The target was an HU family DNA-binding protein from Bacteroidota.

Target sequence: MKNKDLLDEVSKRTGLSQEATSELADRLTALITKHLSLDEPVSIQGFGTFEVKKRKERLSVNPTTGVKWLIPPKWVPSFKVGPTLKEKIKQLNP

Starting binder sequence: QNPSPGEIALMKMLETVQRLSEKSPDKGKKLAQPLLKVMMKSLESDEAAFEAMQNFGEKMMEMFDELQ

Modelled complex:
Amino acid sequence: MKNKDLLDEVSKRTGLSQEATSELADRLTALITKHLSLDEPVSIQGFGTFEVKKRKERLSVNPTTGVKWLIPPKWVPSFKVGPTLKEKIKQLNP
Amino acid sequence: QNPSPGEIALMKMLETVQRLSEKSPDKGKKLAQPLLKVMMKSLESDEAAFEAMQNFGEKMMEMFDELQ
């Protein structure tokens, strides 16, 4: 899990150790990544839908040498906020 | 290091808990518990984790409604 400060807050509010919280987070992130990698969106009612989009492979050219390189396809994460959450966020002041 | 799609998803859920906590520490605590349950249920099965995610979403909507 990348953002340890946010996980530390969960650890404090739940009473779990930071190590246990991190291990649980790693398991959940792996589960979500597994489904998204299979092109199976993860939808949370009221919250939104997490999905991935495939960026197509491309050719690139070294302008100095003319050598061509194949840029491989890449999965790009995407989050579609649900209409309910979007409405609630719109009602909050910045 | 690029975060995985799952890490981004968890980060968005964590950020929602944090934003709620900034408005109401009590409501932030109440939303953090369902998120922990999602993480714990992921040890049981994919289906249990997805069910717990729906409960997290429902609790989130309740907490934001109570802010109004």
């Amino acid at each position: 899990m990348k953002n340890k400060d946010l996980l530390d807050e969960v650890s404090k509010r739940t009473g779990l150790s930071q190590e246990a919280t991190s291990e649980l987070a790693d398991r959940l992130t792996a589960l979500i990544t597994k489904h998204l990698s299979l092109d199976e969106p993860v939808s949370i009612q009221g919250f939104g839908t997490f999905e991935v989009k495939k960026r197509k492979e491309r050719l690139s050219v070294n302008p100095t040498t003319g050598v061509k390189w194949l840029i491989p396809p890449k999965w790009v994460p995407s989050f579609k906020v649900g209409p309910t959450l979007k409405e609630k966020i719109k009602q909050l002041n910045p | 290091q690029n975060p995985s799609p799952g890490e981004i998803a968890l980060m968005k859920m964590l950020e929602t808990v944090q934003r709620l906590s900034e408005k109401s520490p009590d409501k932030g605590k109440k939303l953090a518990q369902p998120l922990l349950k999602v993480m714990m249920k992921s040890l049981e099965s994919d289906e249990a984790a997805f069910e717990a995610m729906q409960n997290f979403g429902e609790k989130m909507m309740e907490m934001f409604d109570e802010l109004q």

Every structure and outcome described here was computed, and none was measured.

## Variant 1: L10V and Q54L

L10V with Q54L was predicted to be a large setback. The binder's Leu10 had rested against target Ala25 and Thr29, while its Gln54 had hydrogen-bonded to the backbone of target Ser43 and Gln45. Valine has less reach and leucine's side chain cannot make those bonds, so either swap may have hurt. No reliable complex emerged, and the starting design remained the parent sequence.

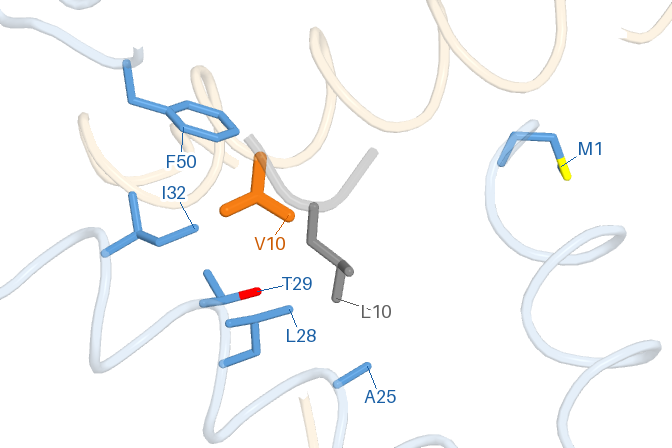
L10V near target Ala25 and Thr29, with the old side chain gray, the new one orange and target residues blue. Only one of the repeated predictions is pictured each time, with dashes for its possible hydrogen bonds; the text counts only contacts that most of the models share.

## Variant 2: L10I and F50L

With L10I and F50L, the modelled binder held the target far less firmly. Isoleucine branches closer to the backbone than leucine, which may have fitted poorly at binder position 10. In helix 3, the binder's Phe50 had covered target Leu31, His35 and Val42, a patch that leucine might fill less well. The variant's placement was too uncertain to judge either idea.

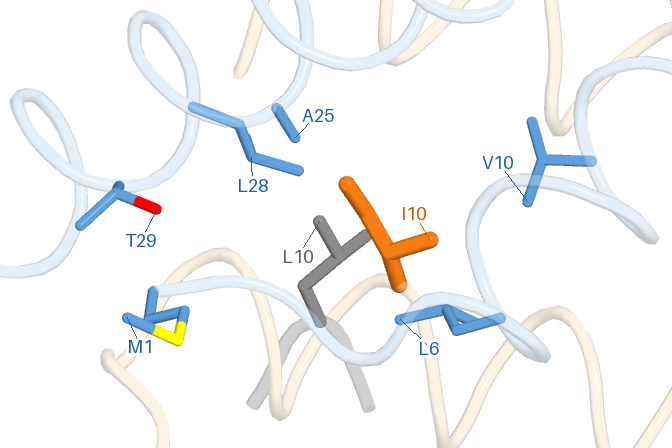
L10I beside target Ala25, Leu28 and Thr29.

## Variant 3: G28E

In our computational screen, G28E was predicted to weaken binding greatly. The binder's Gly28, in helix 2, had only grazed target Arg13. Glutamate near arginine might seem attractive, but no dependable binding arrangement was found. The contacts did not explain this, though there may have been no room for a side chain.

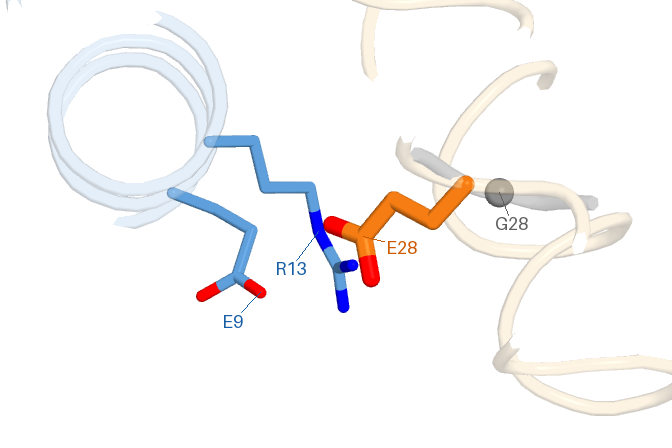
G28E laid onto the parent's pose, near target Glu9 and Arg13.

## Variant 4: E7Y and D46Y

E7Y with D46Y was a major setback in the predictions. The binder's Glu7 had lain against target Thr29. Its Asp46 had touched target Leu31, formed a salt bridge with Lys34 and hydrogen-bonded to His35. Tyrosine added bulk and removed negative charge at both sites, and either change could explain why the variant could not be placed reliably.

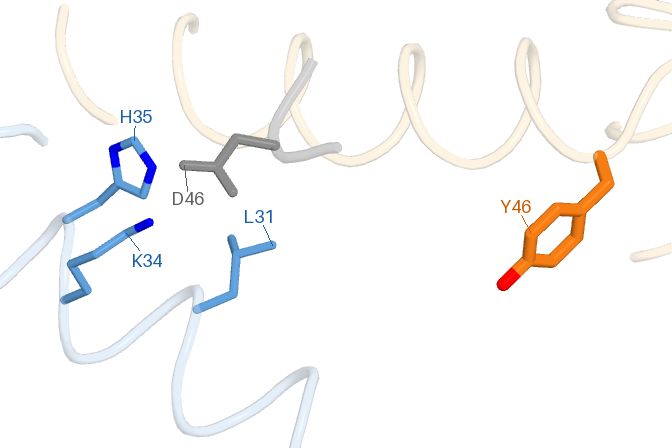
D46Y laid onto the parent's pose, beside target Leu31, Lys34 and His35.

## Variant 5: T16M and R19F

With T16M and R19F, the binder was predicted to hold the target more firmly. In helix 1, Thr16 had touched target Phe47, and Met16 reached Leu85 as well. The binder's Arg19 had lacked a steady partner, whereas Phe19 met target Leu92.

Nearby, the binder's Met61, Phe64 and Leu67 gained contacts with target Lys88, Leu85 and Leu92, respectively, although its Phe56 left target Phe47. Better coverage of this hydrophobic surface probably explained the gain. Both swaps entered the parent sequence.

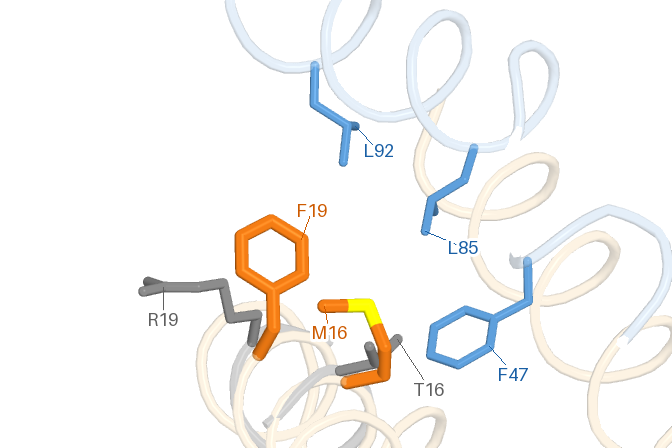
T16M and R19F with target Phe47, Leu85 and Leu92.

## Variant 6: L14D and D46S

The screen predicted that L14D with D46S would weaken binding sharply, and it gave no trustworthy complex. The binder's Leu14 had nestled against target Leu6 and Leu7, where burying a charged aspartate would be costly. Serine at binder position 46 also gave up the charge that paired with target Lys34. Either loss might have been enough.

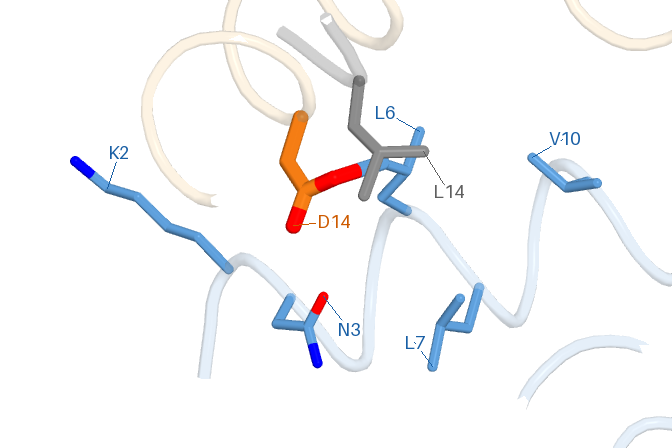
L14D among target Asn3, Leu6, Leu7 and Val10.

## Variant 7: S42D, L43M and M60V

S42D, L43M and M60V together were a large predicted setback. The binder's Ser42 had faced target Leu28, its Leu43 had touched Leu24 and Arg27, and its Met60 had met Phe47 and Leu85. Putting aspartate against a leucine was a plausible problem, but with three swaps and no settled binding geometry, the cause stayed open.

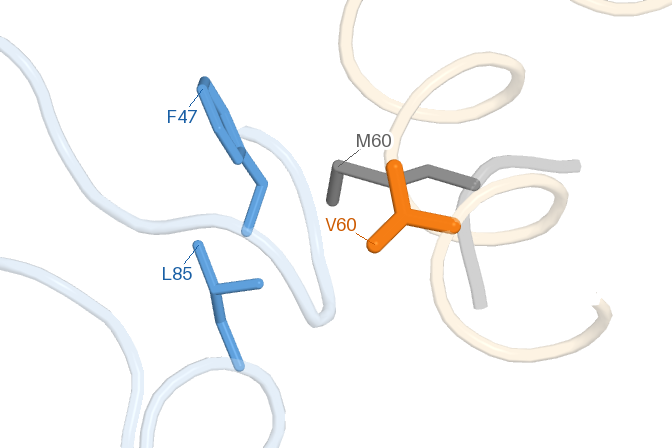
M60V laid onto the parent's pose, near target Phe47 and Leu85.

## Variant 8: A9R

With A9R, the binder's computed hold on the target was far weaker. Ala9, in helix 1, had tucked its methyl group against target Ile32 and Phe50. Arginine gave no credible bound arrangement, suggesting that this hydrophobic niche could not accommodate a long, charged side chain.

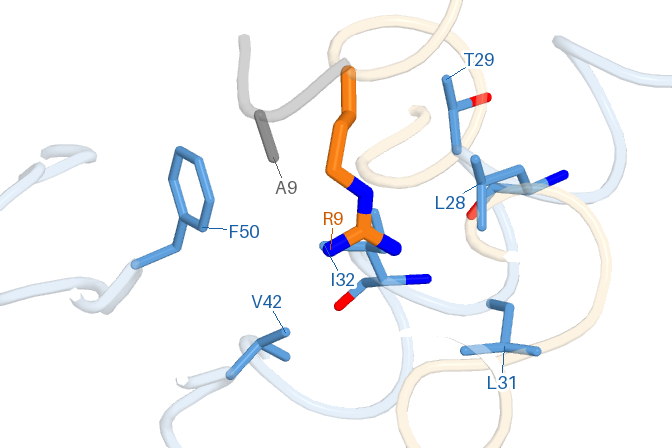
A9R laid onto the parent's pose, near target Ile32, Val42 and Phe50.

## Variant 9: Q33H and M60S

In our screen, Q33H with M60S was predicted to strengthen binding. The binder's Gln33 had only brushed target Arg13 and Thr14, while His33 settled against Thr14. Ser60 gave up methionine's contacts with target Phe47 and Leu85. The binder's Phe56 returned to Phe47, and its Gln68 lost touch with target Gln91.

The histidine ring may have fitted better, or the small serine may have made room for Phe56. Both swaps were carried forward.

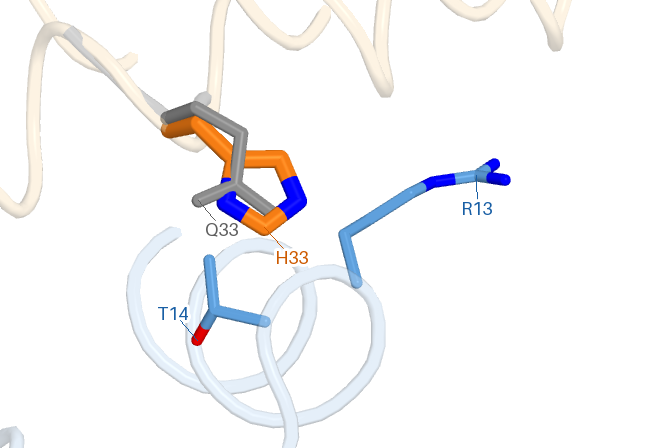
Q33H beside target Arg13 and Thr14.

## Variant 10: H33K and M40K

H33K with M40K was likely a wash for predicted binding. Unlike histidine, the binder's Lys33 scarcely reached target Thr14. Its Lys40 touched target Leu24 as methionine had, probably through the hydrocarbon part of the side chain. Both positions seemed tolerant, although opposing effects could have cancelled. The parent sequence was unchanged.

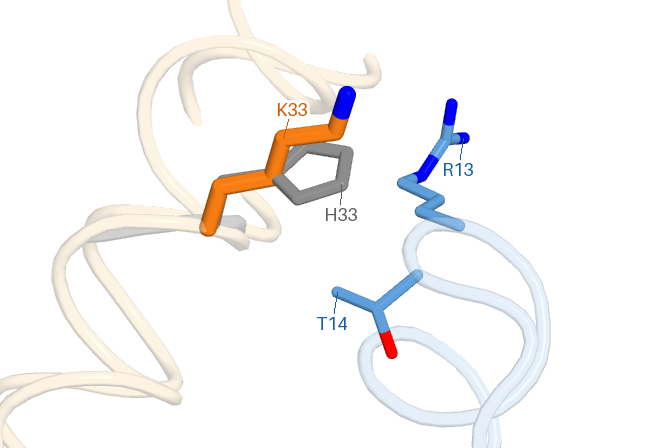
H33K near target Arg13 and Thr14.

## Variant 11: K12H and D46E

With K12H and D46E, the modelled binder held the target about as firmly as before. The binder's His12 lay against target Phe50 and Phe79, as lysine had. Its Glu46 preserved aspartate's contacts, including the salt bridge to target Lys34 and hydrogen bond to His35, while the binder's own Phe50 lost target Leu31. The largely preserved contacts fitted the neutral result, and the pair was not adopted.

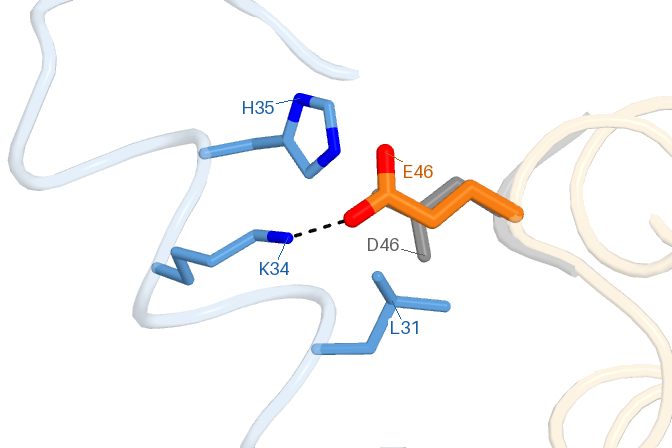
D46E with target Leu31, Lys34 and His35.

## Variant 12: M40K, D46E and F64L

The screen predicted stronger binding for M40K, D46E and F64L together. The binder's Lys40 and Glu46 kept their predecessors' partners. In helix 3, Phe64 had touched target Leu85, Lys88, Ile89 and Leu92, but Leu64 retained only Lys88 and Ile89.

The binder's Phe19 now reached target Ile89 and its Glu15 formed a salt bridge with target Lys2, while its Phe50 lost target Leu31. The smaller leucine may have let Phe19 settle in, though this variant could not separate the swaps. All three joined the parent sequence.

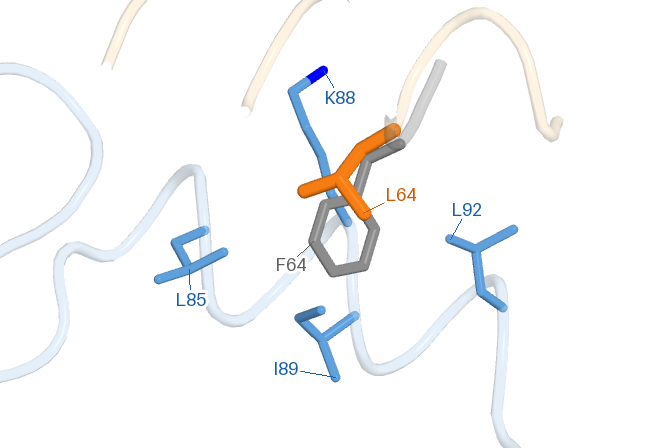
F64L among target Leu85, Lys88, Ile89 and Leu92.

## Variant 13: G6R and M39Q

G6R with M39Q was predicted to be a severe setback. The binder's Gly6 had approached closely enough for its backbone to hydrogen-bond to target Thr33, and arginine may have blocked that approach. Its Met39 had spanned target Leu24, Ala25 and Leu28, a greasy surface less suited to glutamine. No convincing complex was available to distinguish these explanations.

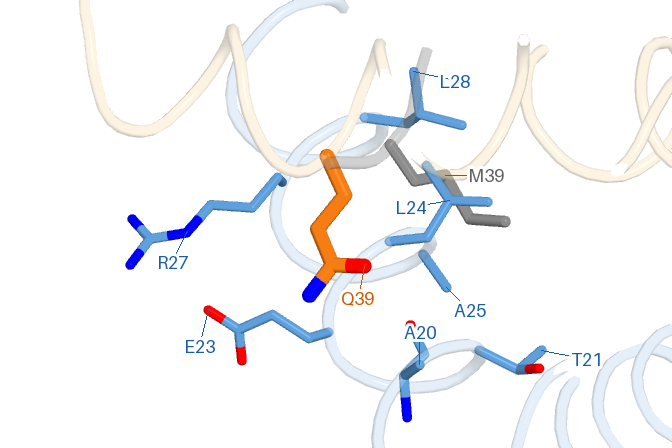
M39Q near target Leu24, Ala25 and Leu28.

## Variant 14: L14M and L43H

With L14M and L43H, the binder's predicted grip was about the same. Its Met14 kept target Leu6 and Leu7 and added Val10, while its His43 kept Arg27 but lost Leu24. Elsewhere, binder Met11 and Glu15 met target Leu6, and binder Ser21 hydrogen-bonded to target Glu9. However, the Glu15 salt bridge and a hydrogen bond between binder Glu7 and target Asn3 disappeared. Gains and losses apparently balanced, and the parent sequence stood.

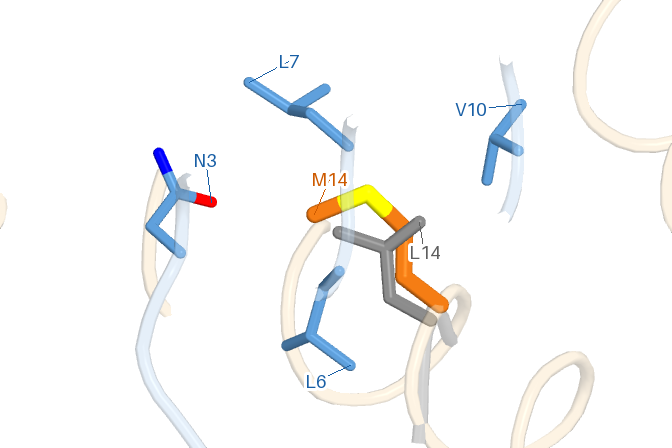
L14M beside target Leu6, Leu7 and Val10.

## Variant 15: A9N and K29Q

In our screen, A9N with K29Q was predicted to weaken binding substantially. The binder's Asn9 still touched target Ile32 and Phe50, and its Gln29 leaned on target Arg13, which lysine had hardly reached. Binder Glu7 and Glu15 lost their bonds to target Asn3 and Lys2. Considering A9R too, the likelier culprit was a larger, polar group in alanine's niche, though K29Q was never tested alone.

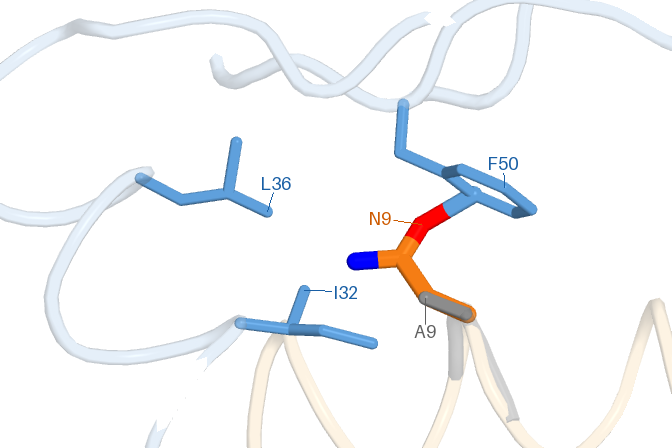
A9N against target Ile32, Leu36 and Phe50.

## Variant 16: L36N and E46Y

L36N with E46Y was a large setback for computed binding. The binder's Leu36 had touched target Thr14 and Leu16, but Asn36 kept only Thr14. Its Tyr46 lay against target Ala30 and Leu31, abandoning glutamate's bonds to Lys34 and His35. Binder Met13 also left target Phe47, and the bonds to target Asn3 and Lys2 vanished. Lost hydrophobic coverage and lost charge pairing may both have contributed.

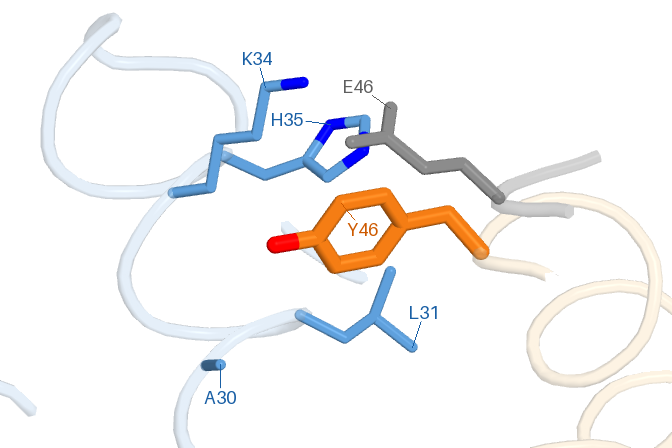
E46Y near target Ala30, Leu31, Lys34 and His35.

## Variant 17: K12H

With K12H, the binder was predicted to hold the target more firmly. His12 touched target Phe50 and Phe79, just as lysine had, and binder Leu14 replaced Met11 against target Asn3. These contacts did not explain the gain. A mostly uncharged ring may suit two phenylalanines better, but this swap had given no gain alongside D46E in an earlier parent, so the benefit may depend on context. It was carried forward.

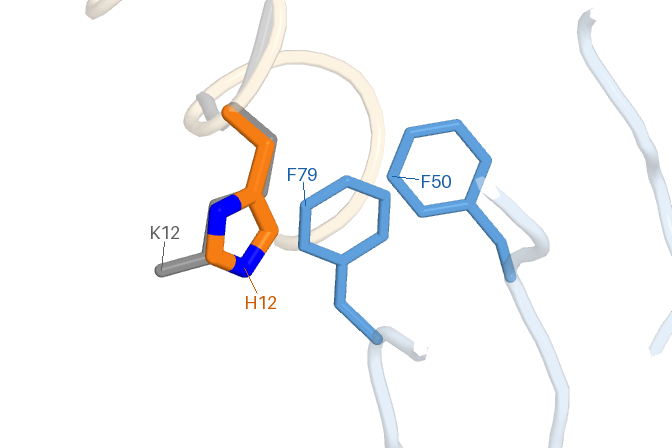
K12H beside target Phe50 and Phe79.

## Variant 18: L64F

The screen predicted that L64F would weaken binding. Restoring phenylalanine added target Leu85 and Leu92 to the Lys88 and Ile89 that leucine had touched. However, binder Phe19 lost target Ile89, and binder Met61 lost target Phe47. The larger ring apparently improved its own coverage at its neighbours' expense. This single swap supported leucine's contribution to variant 12, and Leu64 was retained.

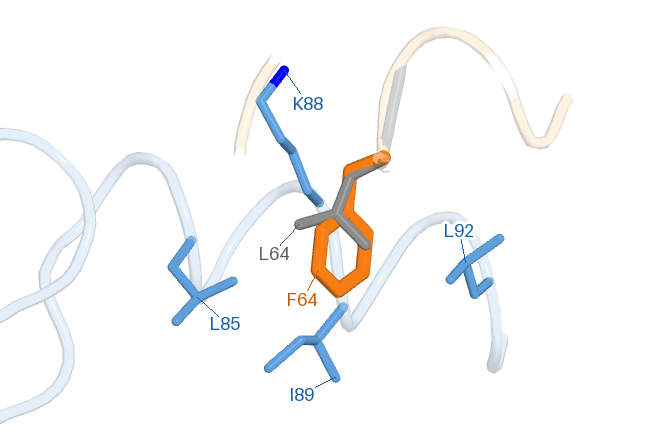
L64F among target Leu85, Lys88, Ile89 and Leu92.

## What the predictions favored

The best design was variant 17, which carried K12H, T16M, R19F, Q33H, M40K, D46E, M60S and F64L. It was predicted to bind far better than the starting design, with a confidently modelled interface.

Final binder sequence: QNPSPGEIALMHMLEMVQFLSEKSPDKGKKLAHPLLKVMKKSLESEEAAFEAMQNFGEKSMEMLDELQ

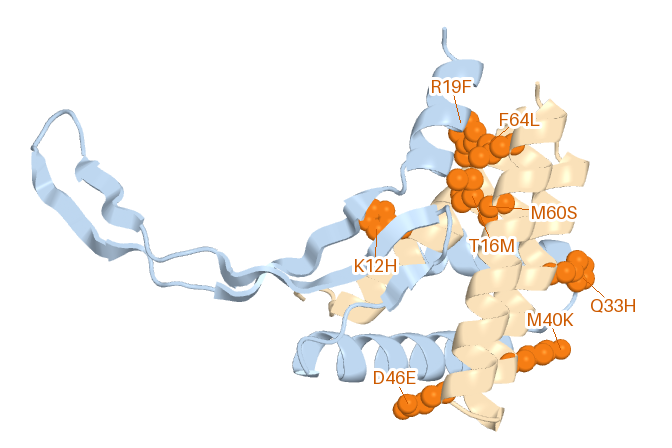
The final complex, with the target pale blue, the binder pale orange and side chains that differ from the start shown as orange spheres.

The predictions favored broad hydrophobic coverage without crowding. Binder Met16 and Phe19, with leucine at position 64, suited the surface formed by target Phe47, Leu85, Ile89 and Leu92. Binder position 9 favored small, nonpolar alanine against target Ile32 and Phe50, with histidine nearby at position 12. Binder Leu10, Leu14, Leu36, Met39 and Phe50 supplied further hydrophobic contacts, although swaps there were only tested in combination.

The favored polar contacts came from an acidic binder residue 46 beside target Lys34 and His35, and from binder Gln54 against the target's backbone. Binder positions 33, 40, 43 and 60 appeared more forgiving.

The predictions argued against replacing binder Gly28 with glutamate, enlarging Ala9 or restoring Phe64. More tentatively, they discouraged adding bulk at binder Gly6, removing the acid at position 46, or placing polar groups against the target's leucine-rich patches.